# Nanobody variants against a sigma-70 region 4 domain-containing protein

The target was an RNA polymerase sigma-70 region 4 domain-containing protein. Its site was a largely helical surface bearing both acidic and hydrophobic side chains.

Target sequence: MFEINMTINEQLRNARDLKPFIDSLEVELVQVREQFKSQPALLAPQETEILTAIREITARRQYMADLINQLPDKAQRDLLTAQYIEGIKTKNLADALCLNNRELQNIHRKAIRNLEQLKQLECS

Starting nanobody sequence: EVQLVESGGGVVQPGGSLRLSCAASGFTISNHRMYWYRQAAGIERELIASINRLGITFYVDSVKGRFTISRDNSENTMYLQMNSLRAEDTGLYYCATELSRRRYVFVVWGQGTLVTVSS

The predicted pose of the binder on its target:
Amino acid sequence: MFEINMTINEQLRNARDLKPFIDSLEVELVQVREQFKSQPALLAPQETEILTAIREITARRQYMADLINQLPDKAQRDLLTAQYIEGIKTKNLADALCLNNRELQNIHRKAIRNLEQLKQLECS
Amino acid sequence: EVQLVESGGGVVQPGGSLRLSCAASGFTISNHRMYWYRQAAGIERELIASINRLGITFYVDSVKGRFTISRDNSENTMYLQMNSLRAEDTGLYYCATELSRRRYVFVVWGQGTLVTVSS
């Protein structure tokens, strides 16, 4: 179920911000398994909760990746994937993509506009 | 409305201590994983510590043994006790959680509290 008030920019930033949470949850899972390895009744609910959170976060991020991959323009797909799915920092994007800053800004603006249009067609 | 408010930041000399608070409203902190992040100038936020629903804690290596995360469920508040502070601990400290709403997960951030470690 989709929240009407989230813009495409907000959804992209949320997907990026969720990446370090997966890393945190995976490390926590290792800790919980070690700490409670001889107490399965205490381990099981914690393990289930952590795995469920990882699955939900991964599914949300994959939805955004799949939407990006529907863009017909390769430069737009590559920019949004690098920035929001791979989490490459803004200062490193130009070098990673072999673009200058003006090119990045123009591609980003067009990509956001086109992605919004694609999402509207899915809801119709 | 869901809100996180950090407090307790300030200026401290190297080797000093500070205790940060994260007051939560609109949800019960004991039902959620809670996190501390920090952000140095010009750098992305980095995870430094977390506490899960059962009180199990995690720390990154750079703060392990110096920082302690805790919570007071009756005050709906999480804490970060920071000891043996170093210049590299300078930054804006945020608390965060993830919430689910109709199968969509999203992050809630506080506005941050500034910690400056300088001689």
């Amino acid at each position: 179920m989709f929240e009407i008030n989230m813009t495409i920019n907000e959804q992209l930033r949320n997907a990026r911000d969720l990446k370090p949470f997966i890393d945190s949850l995976e490390v926590e899972l290792v800790q919980v398994r070690e700490q409670f390895k001889s107490q399965p009744a205490l381990l099981a609910p914690q393990e289930t909760e952590i795995l469920t959170a990882i699955r939900e976060i991964t599914a949300r991020r994959q939805y955004m990746a799949d939407l990006i991959n529907q863009l017909p323009d390769k430069a737009q797909r590559d920019l949004l994937t690098a920035q929001y799915i791979e989490g490459i920092k803004t200062k490193n994007l130009a070098d990673a993509l072999c673009l200058n800053n003006r090119e990045l800004q123009n591609i980003h603006r067009k990509a956001i506009r086109n992605l919004e249009q694609l999402k509207q067609l899915e809801c119709s | 409305e869901v809100q996180l408010v950090e407090s307790g930041g300030g200026v401290v000399q190297p080797g000093g201590s500070l205790r940060l608070s994260c007051a939560a409203s609109g949800f019960t902190i004991s039902n959620h994983r809670m996190y501390w992040y920090r952000q140095a100038a010009g750098i992305e936020r980095e995870l430094i510590a977390s506490i899960n629903r059962l009180g199990i804690t995690f720390y990154v290596d750079s703060v392990k043994g110096r920082f302690t995360i805790s919570r007071d469920n009756s005050e709906n508040t999480m804490y970060l006790q920071m000891n043996s502070l170093r210049a590299e601990d300078t930054g804006l400290y945020y608390c965060a959680t993830e919430l689910s709403r109709r199968r969509y997960v999203f992050v809630v951030w506080g506005q941050g509290t500034l910690v400056t470690v300088s001689s």

All structures and binding effects described here were computed rather than measured. Residues were numbered sequentially along each chain, without an antibody numbering scheme. Substitutions were always in the binder, and each variant was built from and compared with the reference, the best design up to that point.

## Arg33Ile/Thr97Trp/Arg101Lys

Binder Arg33, in CDR1, formed salt bridges with target Glu28 and Glu49 and lay against target Leu25 and Ile50. Thr97 and Arg101, in CDR3, made no lasting contact. After these substitutions, the binder showed a loss in predicted affinity. No reliable complex emerged, so the cause was uncertain, although isoleucine cannot form salt bridges.

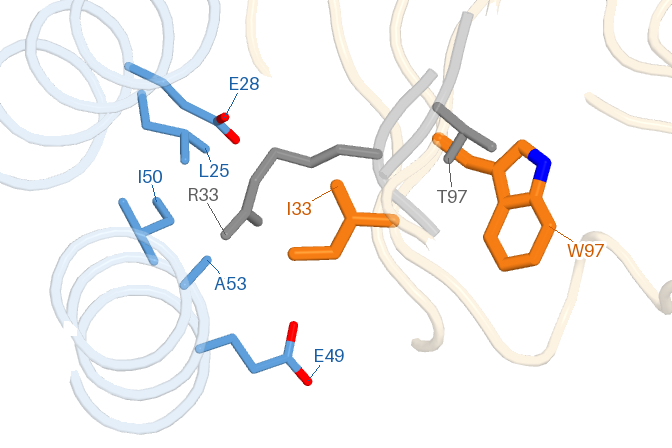
Arg33Ile and Thr97Trp (old side chains gray, new orange) with target Leu25, Glu28, Glu49 and Ile50 (blue). Only one of the repeated predictions is pictured each time, with dashes for its possible hydrogen bonds; the discussion ignores those that don't recur across predictions.

## Arg33Tyr/Tyr35Lys/Arg101Tyr

Arg33 and Arg101 were replaced along with CDR1 Tyr35, which rested on target Phe21. This variant's predicted binding was weaker than that of the reference. It could not be placed with confidence; lysine at position 35 apparently did not compensate for the charge removed from position 33.

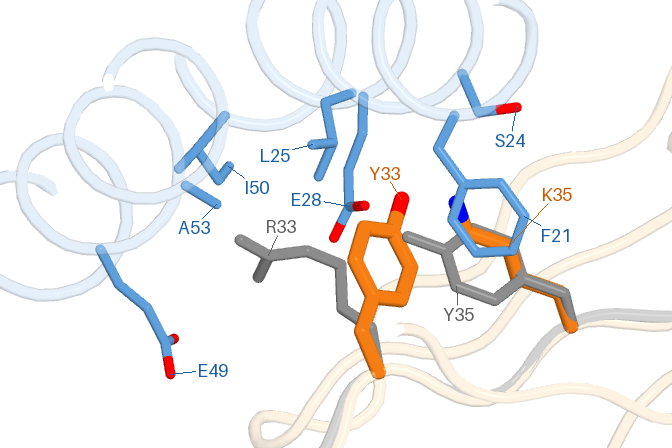
Arg33Tyr and Tyr35Lys, overlaid on the reference pose, with target Phe21, Glu28 and Glu49.

## Arg33His/Ala96Leu/Thr97Trp

Here the salt-bridging Arg33 and noncontacting Thr97 changed with CDR3 Ala96, which grazed target Phe21. Predicted binding moved downward. The new contacts were unresolved, but histidine, short and mostly neutral, probably served the target glutamates poorly.

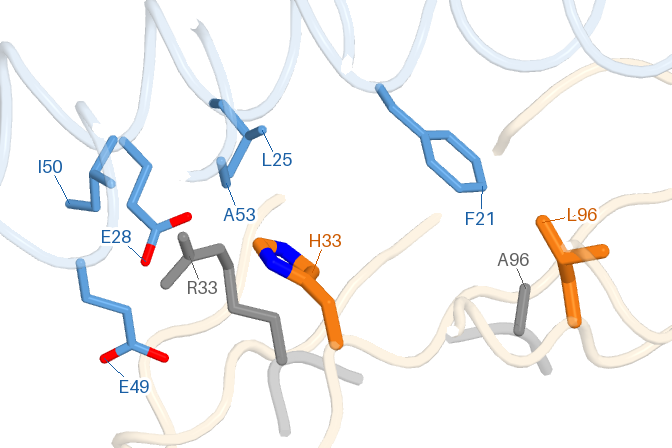
Arg33His and Ala96Leu with target Phe21, Glu28 and Glu49.

## Tyr35Trp/Phe58His/Glu98Asp

Binder Tyr35 and CDR3 Glu98 touched target Phe21, while CDR2 Phe58 met target Val27 and Gln31. Modelled engagement of the target intensified, and this variant became the reference.

Trp35 and Asp98 stayed on target Phe21, whereas His58 retained only target Val27. Framework Glu44 gained a salt bridge to target Arg16 and a hydrogen bond to target Thr90, and binder Ser50 bonded to target Ser24. These polar contacts may have helped, but no single substitution could be credited.

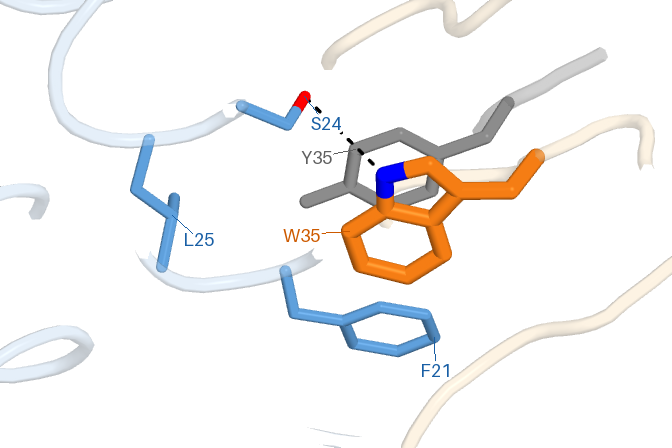
Tyr35Trp with target Phe21, Ser24 and Leu25.

## Arg33His/Leu54Ile

Binder Arg33 still bridged the target glutamates, and CDR2 Leu54 leaned on target Gln46. These substitutions greatly reduced predicted binding. No dependable pose was obtained; because Leu54Ile was conservative, the missing arginine seemed the likelier cause.

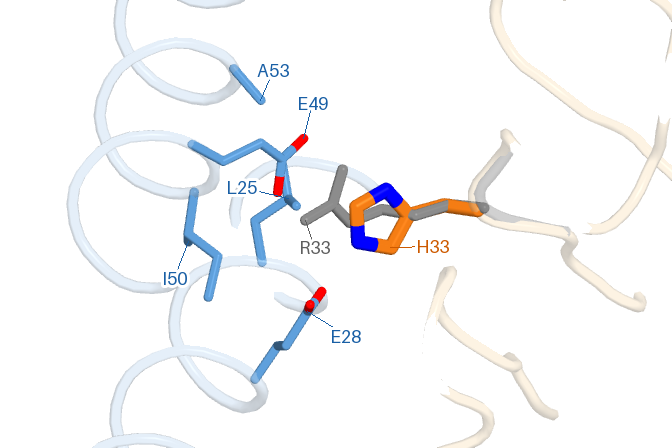
Arg33His, overlaid on the reference pose, with target Leu25, Glu28 and Glu49.

## Arg33Asn/Ser50Thr/Thr57Asn

Besides Arg33, this variant altered CDR2 Ser50, hydrogen-bonded to target Ser24, and Thr57, whose backbone bonded to target Gln31. Once the substitutions were made, the predicted interaction was severely undermined. The binder's placement was uncertain, but neutral asparagine seemed unlikely to span the target glutamates.

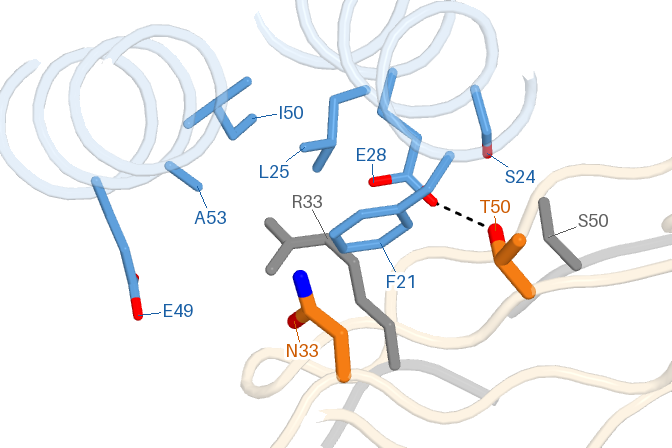
Arg33Asn and Ser50Thr with target Ser24, Glu28 and Glu49.

## Trp35Tyr/Asp98Val

Binder Trp35 and Asp98 both lay against target Phe21. After these substitutions, the binder showed a large gain in predicted affinity and became the reference.

The restored Tyr35 kept that contact, and Val98 reached target Leu18 as well as Phe21. Removing a charge beside this hydrophobic patch plausibly helped, although the substitutions were not separated. The polar contacts recently gained by binder Glu44 and Ser50 disappeared, suggesting that they were dispensable.

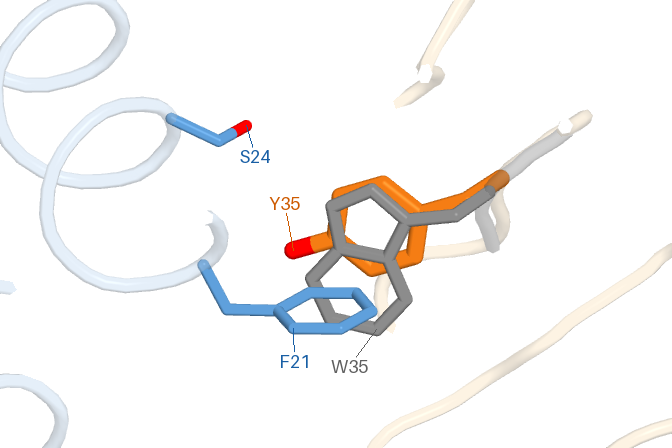
Trp35Tyr with target Phe21 and Ser24.

## Arg33Ser/Tyr35Ser/Ser100Gly

Binder Arg33 held the target glutamates, Tyr35 covered target Phe21, and CDR3 Ser100 brushed target Glu56. This variant's computed binding was far weaker than that of the reference.

Ser35 still reached target Phe21, but Ser33 and Gly100 had no stable partners, and binder Tyr104 no longer lay against target Arg60. The lost salt bridges probably contributed.

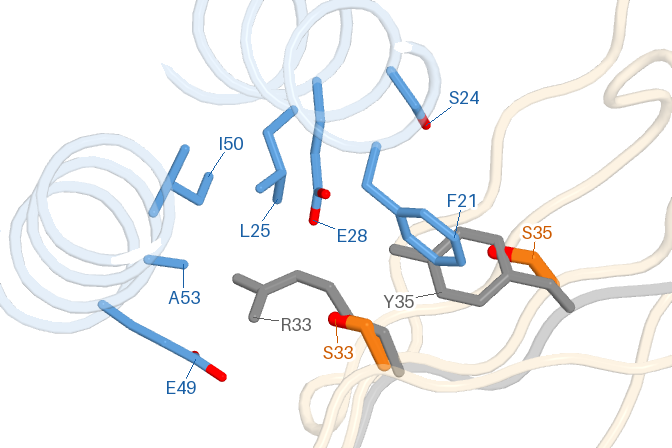
Arg33Ser and Tyr35Ser with target Phe21, Glu28 and Glu49.

## Leu54Asp/His58Tyr/Arg102Ser

Binder Leu54 touched target Phe36 and Gln46, His58 met target Val27 and Gln31, and CDR3 Arg102 reached target Met1. Predicted binding moved upward, and all three substitutions were carried forward.

The binder shifted, laying Tyr58 along target Glu28, Gln31, Val32 and Gln35. Ser102 settled against target Glu3 and Ile4, hydrogen-bonding to the latter's backbone, while Asp54 made no persistent contact. Binder Arg33 gained a hydrogen bond to target Gln46. Broader coverage of the helix and a closer fit to the target's N-terminal loop may both have contributed.

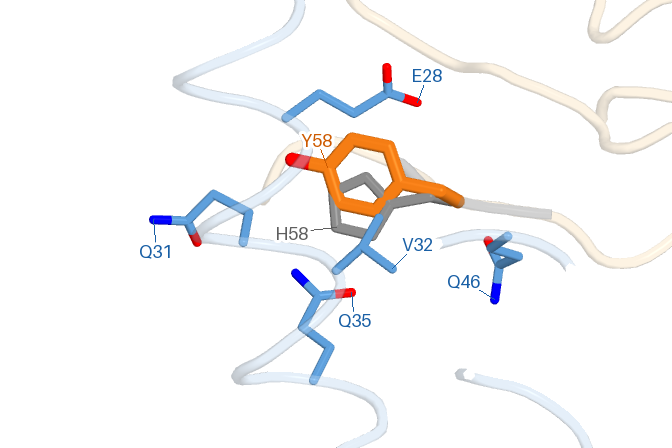
His58Tyr, with the earlier binder overlaid on the new pose, beside target Glu28, Gln31, Val32 and Gln35.

## Ile56Tyr/Tyr104Asn/Val107Ser

CDR2 Ile56 contacted target Phe36, Leu42 and Gln46. In CDR3, Val107 touched target Phe21, and Tyr104 nestled among target Ile4, Asn5, Met6, Gln11 and Arg60, bonding to the Met6 backbone. Modelled engagement of the target waned.

Asn104 touched only target Glu3, and Tyr56 lost target Leu42. Ser107 kept target Phe21 and made a backbone hydrogen bond to target Asn14. Removal of the well-enclosed ring at position 104 was a plausible cause.

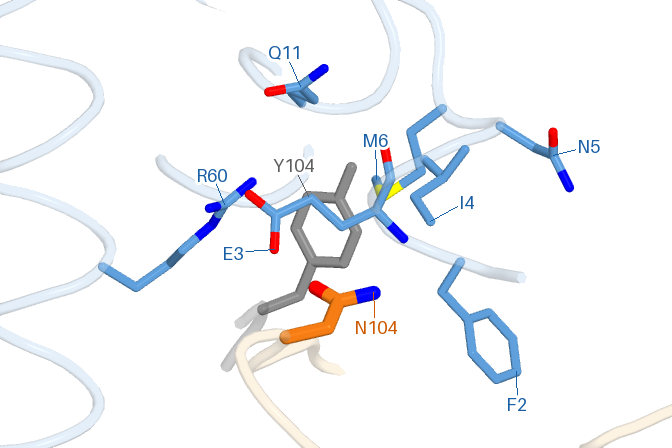
Tyr104Asn with target Glu3, Ile4, Asn5, Met6, Gln11 and Arg60.

## Arg53Asn/Ala96Leu/Val107Ile

CDR2 Arg53 held target Glu49 through a salt bridge, packing and a backbone hydrogen bond. Binder Val107 contacted target Phe21, which Ala96 only skimmed. These substitutions sharply reduced predicted binding.

Leu96 and Ile107 both met target Phe21, and Ile107 added target Leu18. However, Asn53 scarcely reached target Glu49, and binder Tyr104 lost its bond to target Met6. The extra hydrophobic contact apparently could not offset these losses.

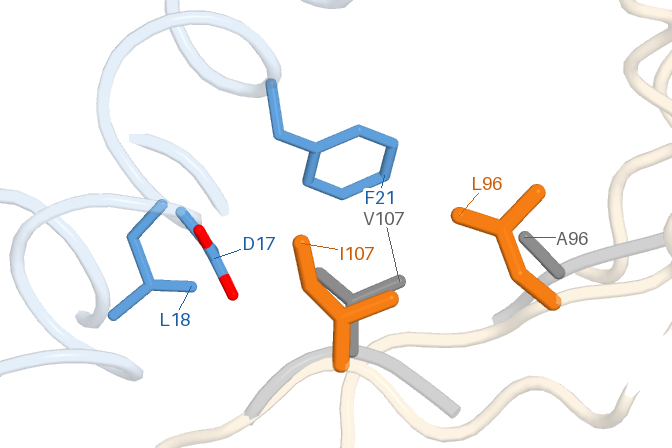
Val107Ile and Ala96Leu with target Asp17, Leu18 and Phe21.

## Gly26Ile/Arg33Ala/Val105Ile

CDR1 Gly26 had no regular partner, whereas Arg33 engaged target Glu28, Gln46, Glu49 and Ile50. CDR3 Val105 lay on target Glu56, Ile57 and Arg60, its backbone bonded to target Asn14. With the substitutions in place, the computed interaction was severely undermined.

Ile105 preserved the valine's contacts and Ile26 remained unengaged. Ala33 merely grazed target Glu49, and binder Tyr35 lost target Glu28, pointing to arginine removal as the likely cause.

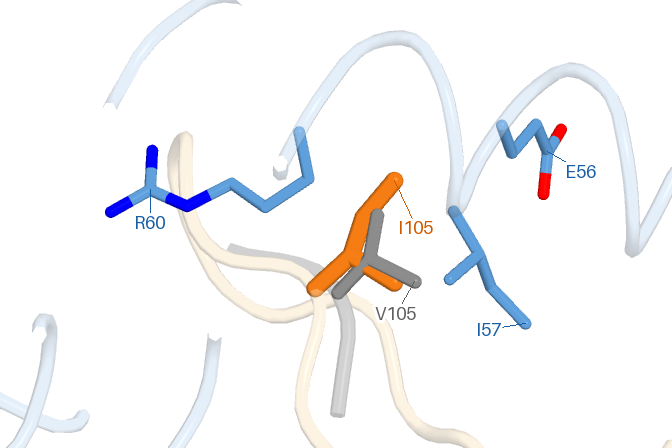
Val105Ile with target Glu56, Ile57 and Arg60.

## Tyr58Phe/Val98Tyr/Ser102Gly

Binder Tyr58 lined the target helix from Glu28 to Gln35, Val98 touched target Phe21, and Ser102 held target Glu3 and Ile4. After these substitutions, predicted affinity was roughly level with that of the reference, which was retained.

Phe58 kept the same partners, suggesting that the ring mattered more than the hydroxyl. Tyr98 met target Ala53 and hydrogen-bonded to target Glu56, perhaps balancing the contacts lost with Gly102.

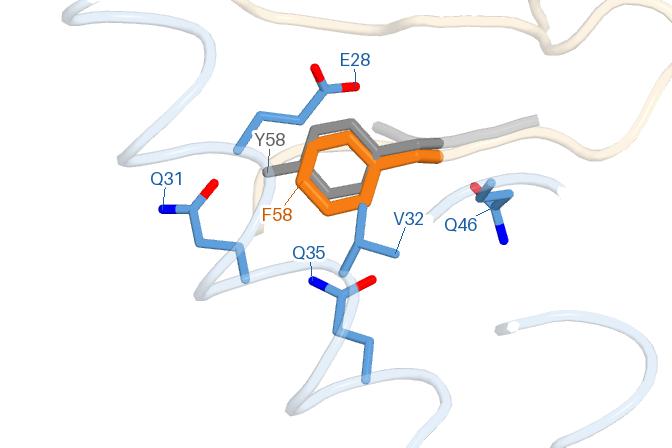
Tyr58Phe with target Glu28, Gln31, Val32 and Gln35.

## Arg33Ala/Tyr35Asn

Binder Arg33 paired with the target glutamates, while Tyr35 touched target Phe21 and Leu25 and hydrogen-bonded to target Glu28. This variant's predicted binding was far weaker than that of the reference.

The pose moved, leaving Ala33 disengaged and Asn35 on target Phe21 alone, and framework Tyr37 lost target Ser24. The original CDR1 pair had probably helped to position the binder.

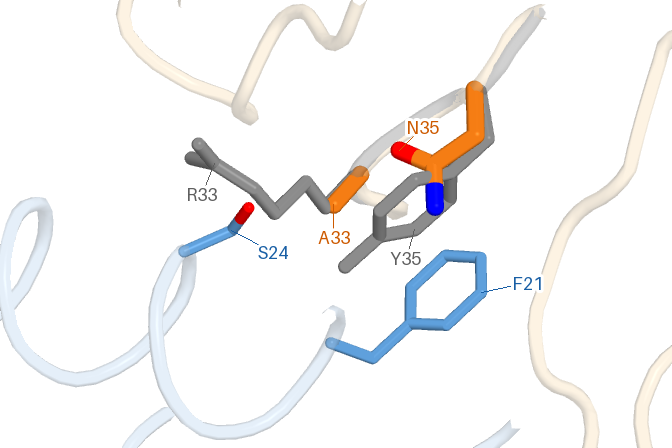
Arg33Ala and Tyr35Asn, with the earlier binder overlaid on the new pose, beside target Phe21 and Ser24.

## Ser100Arg/Arg101Leu/Arg103Glu

In CDR3, Ser100 hydrogen-bonded to target Glu56, Arg101 touched target Ile4, and Arg103 sat near the similarly charged target Lys119. Predicted binding showed no clear movement, and the reference was kept.

Arg100 formed a salt bridge with target Glu56, as did Glu103 with target Lys119, while Leu101 stayed on target Ile4. The contacts did not explain the lack of gain, although exposed ion pairs often barely repay the cost of shedding water.

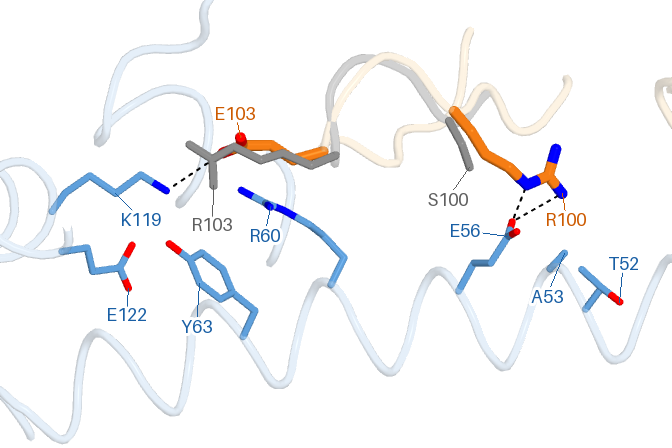
Arg103Glu and Ser100Arg with target Glu56, Arg60 and Lys119.

## Leu54Asp/Phe58Tyr/Glu98Val/Arg102Ser and the target's preferences

The best design overall carried these four substitutions and was predicted to bind far more strongly than the starting nanobody.

Final sequence: EVQLVESGGGVVQPGGSLRLSCAASGFTISNHRMYWYRQAAGIERELIASINRDGITYYVDSVKGRFTISRDNSENTMYLQMNSLRAEDTGLYYCATVLSRSRYVFVVWGQGTLVTVSS

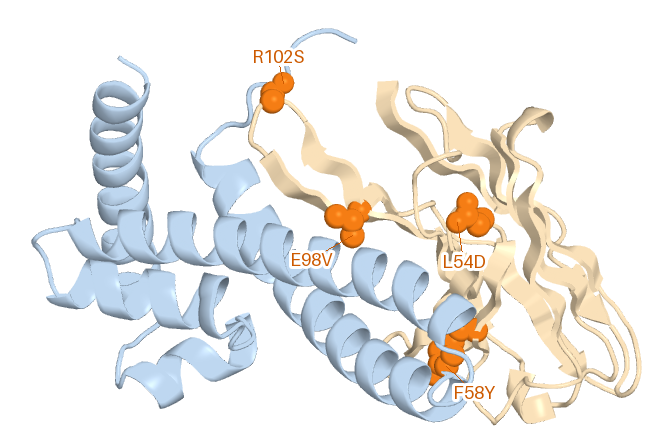
The final complex, with the target pale blue, the binder pale orange and side chains differing from the start as orange spheres.

The predictions favored arginine at binder position 33, bridging target Glu28 and Glu49, and at position 53, also paired with target Glu49. Every variant that replaced either fared worse, although always with other substitutions present. Around target Phe21, they favored uncharged, aromatic or hydrophobic side chains, supplied by binder Tyr35, Tyr37, Val98, Val107 and Trp109.

They also favored tyrosine or phenylalanine at binder position 58 along the target helix, Ile56 against target Phe36 and Leu42, and Tyr104 against the target's N-terminal loop. Binder positions 100 to 103 appeared more tolerant, and added salt bridges there brought no clear benefit. The changes to avoid, by these predictions, were removing either arginine, stripping the ring from position 35 or 104, and placing an acidic side chain at position 98.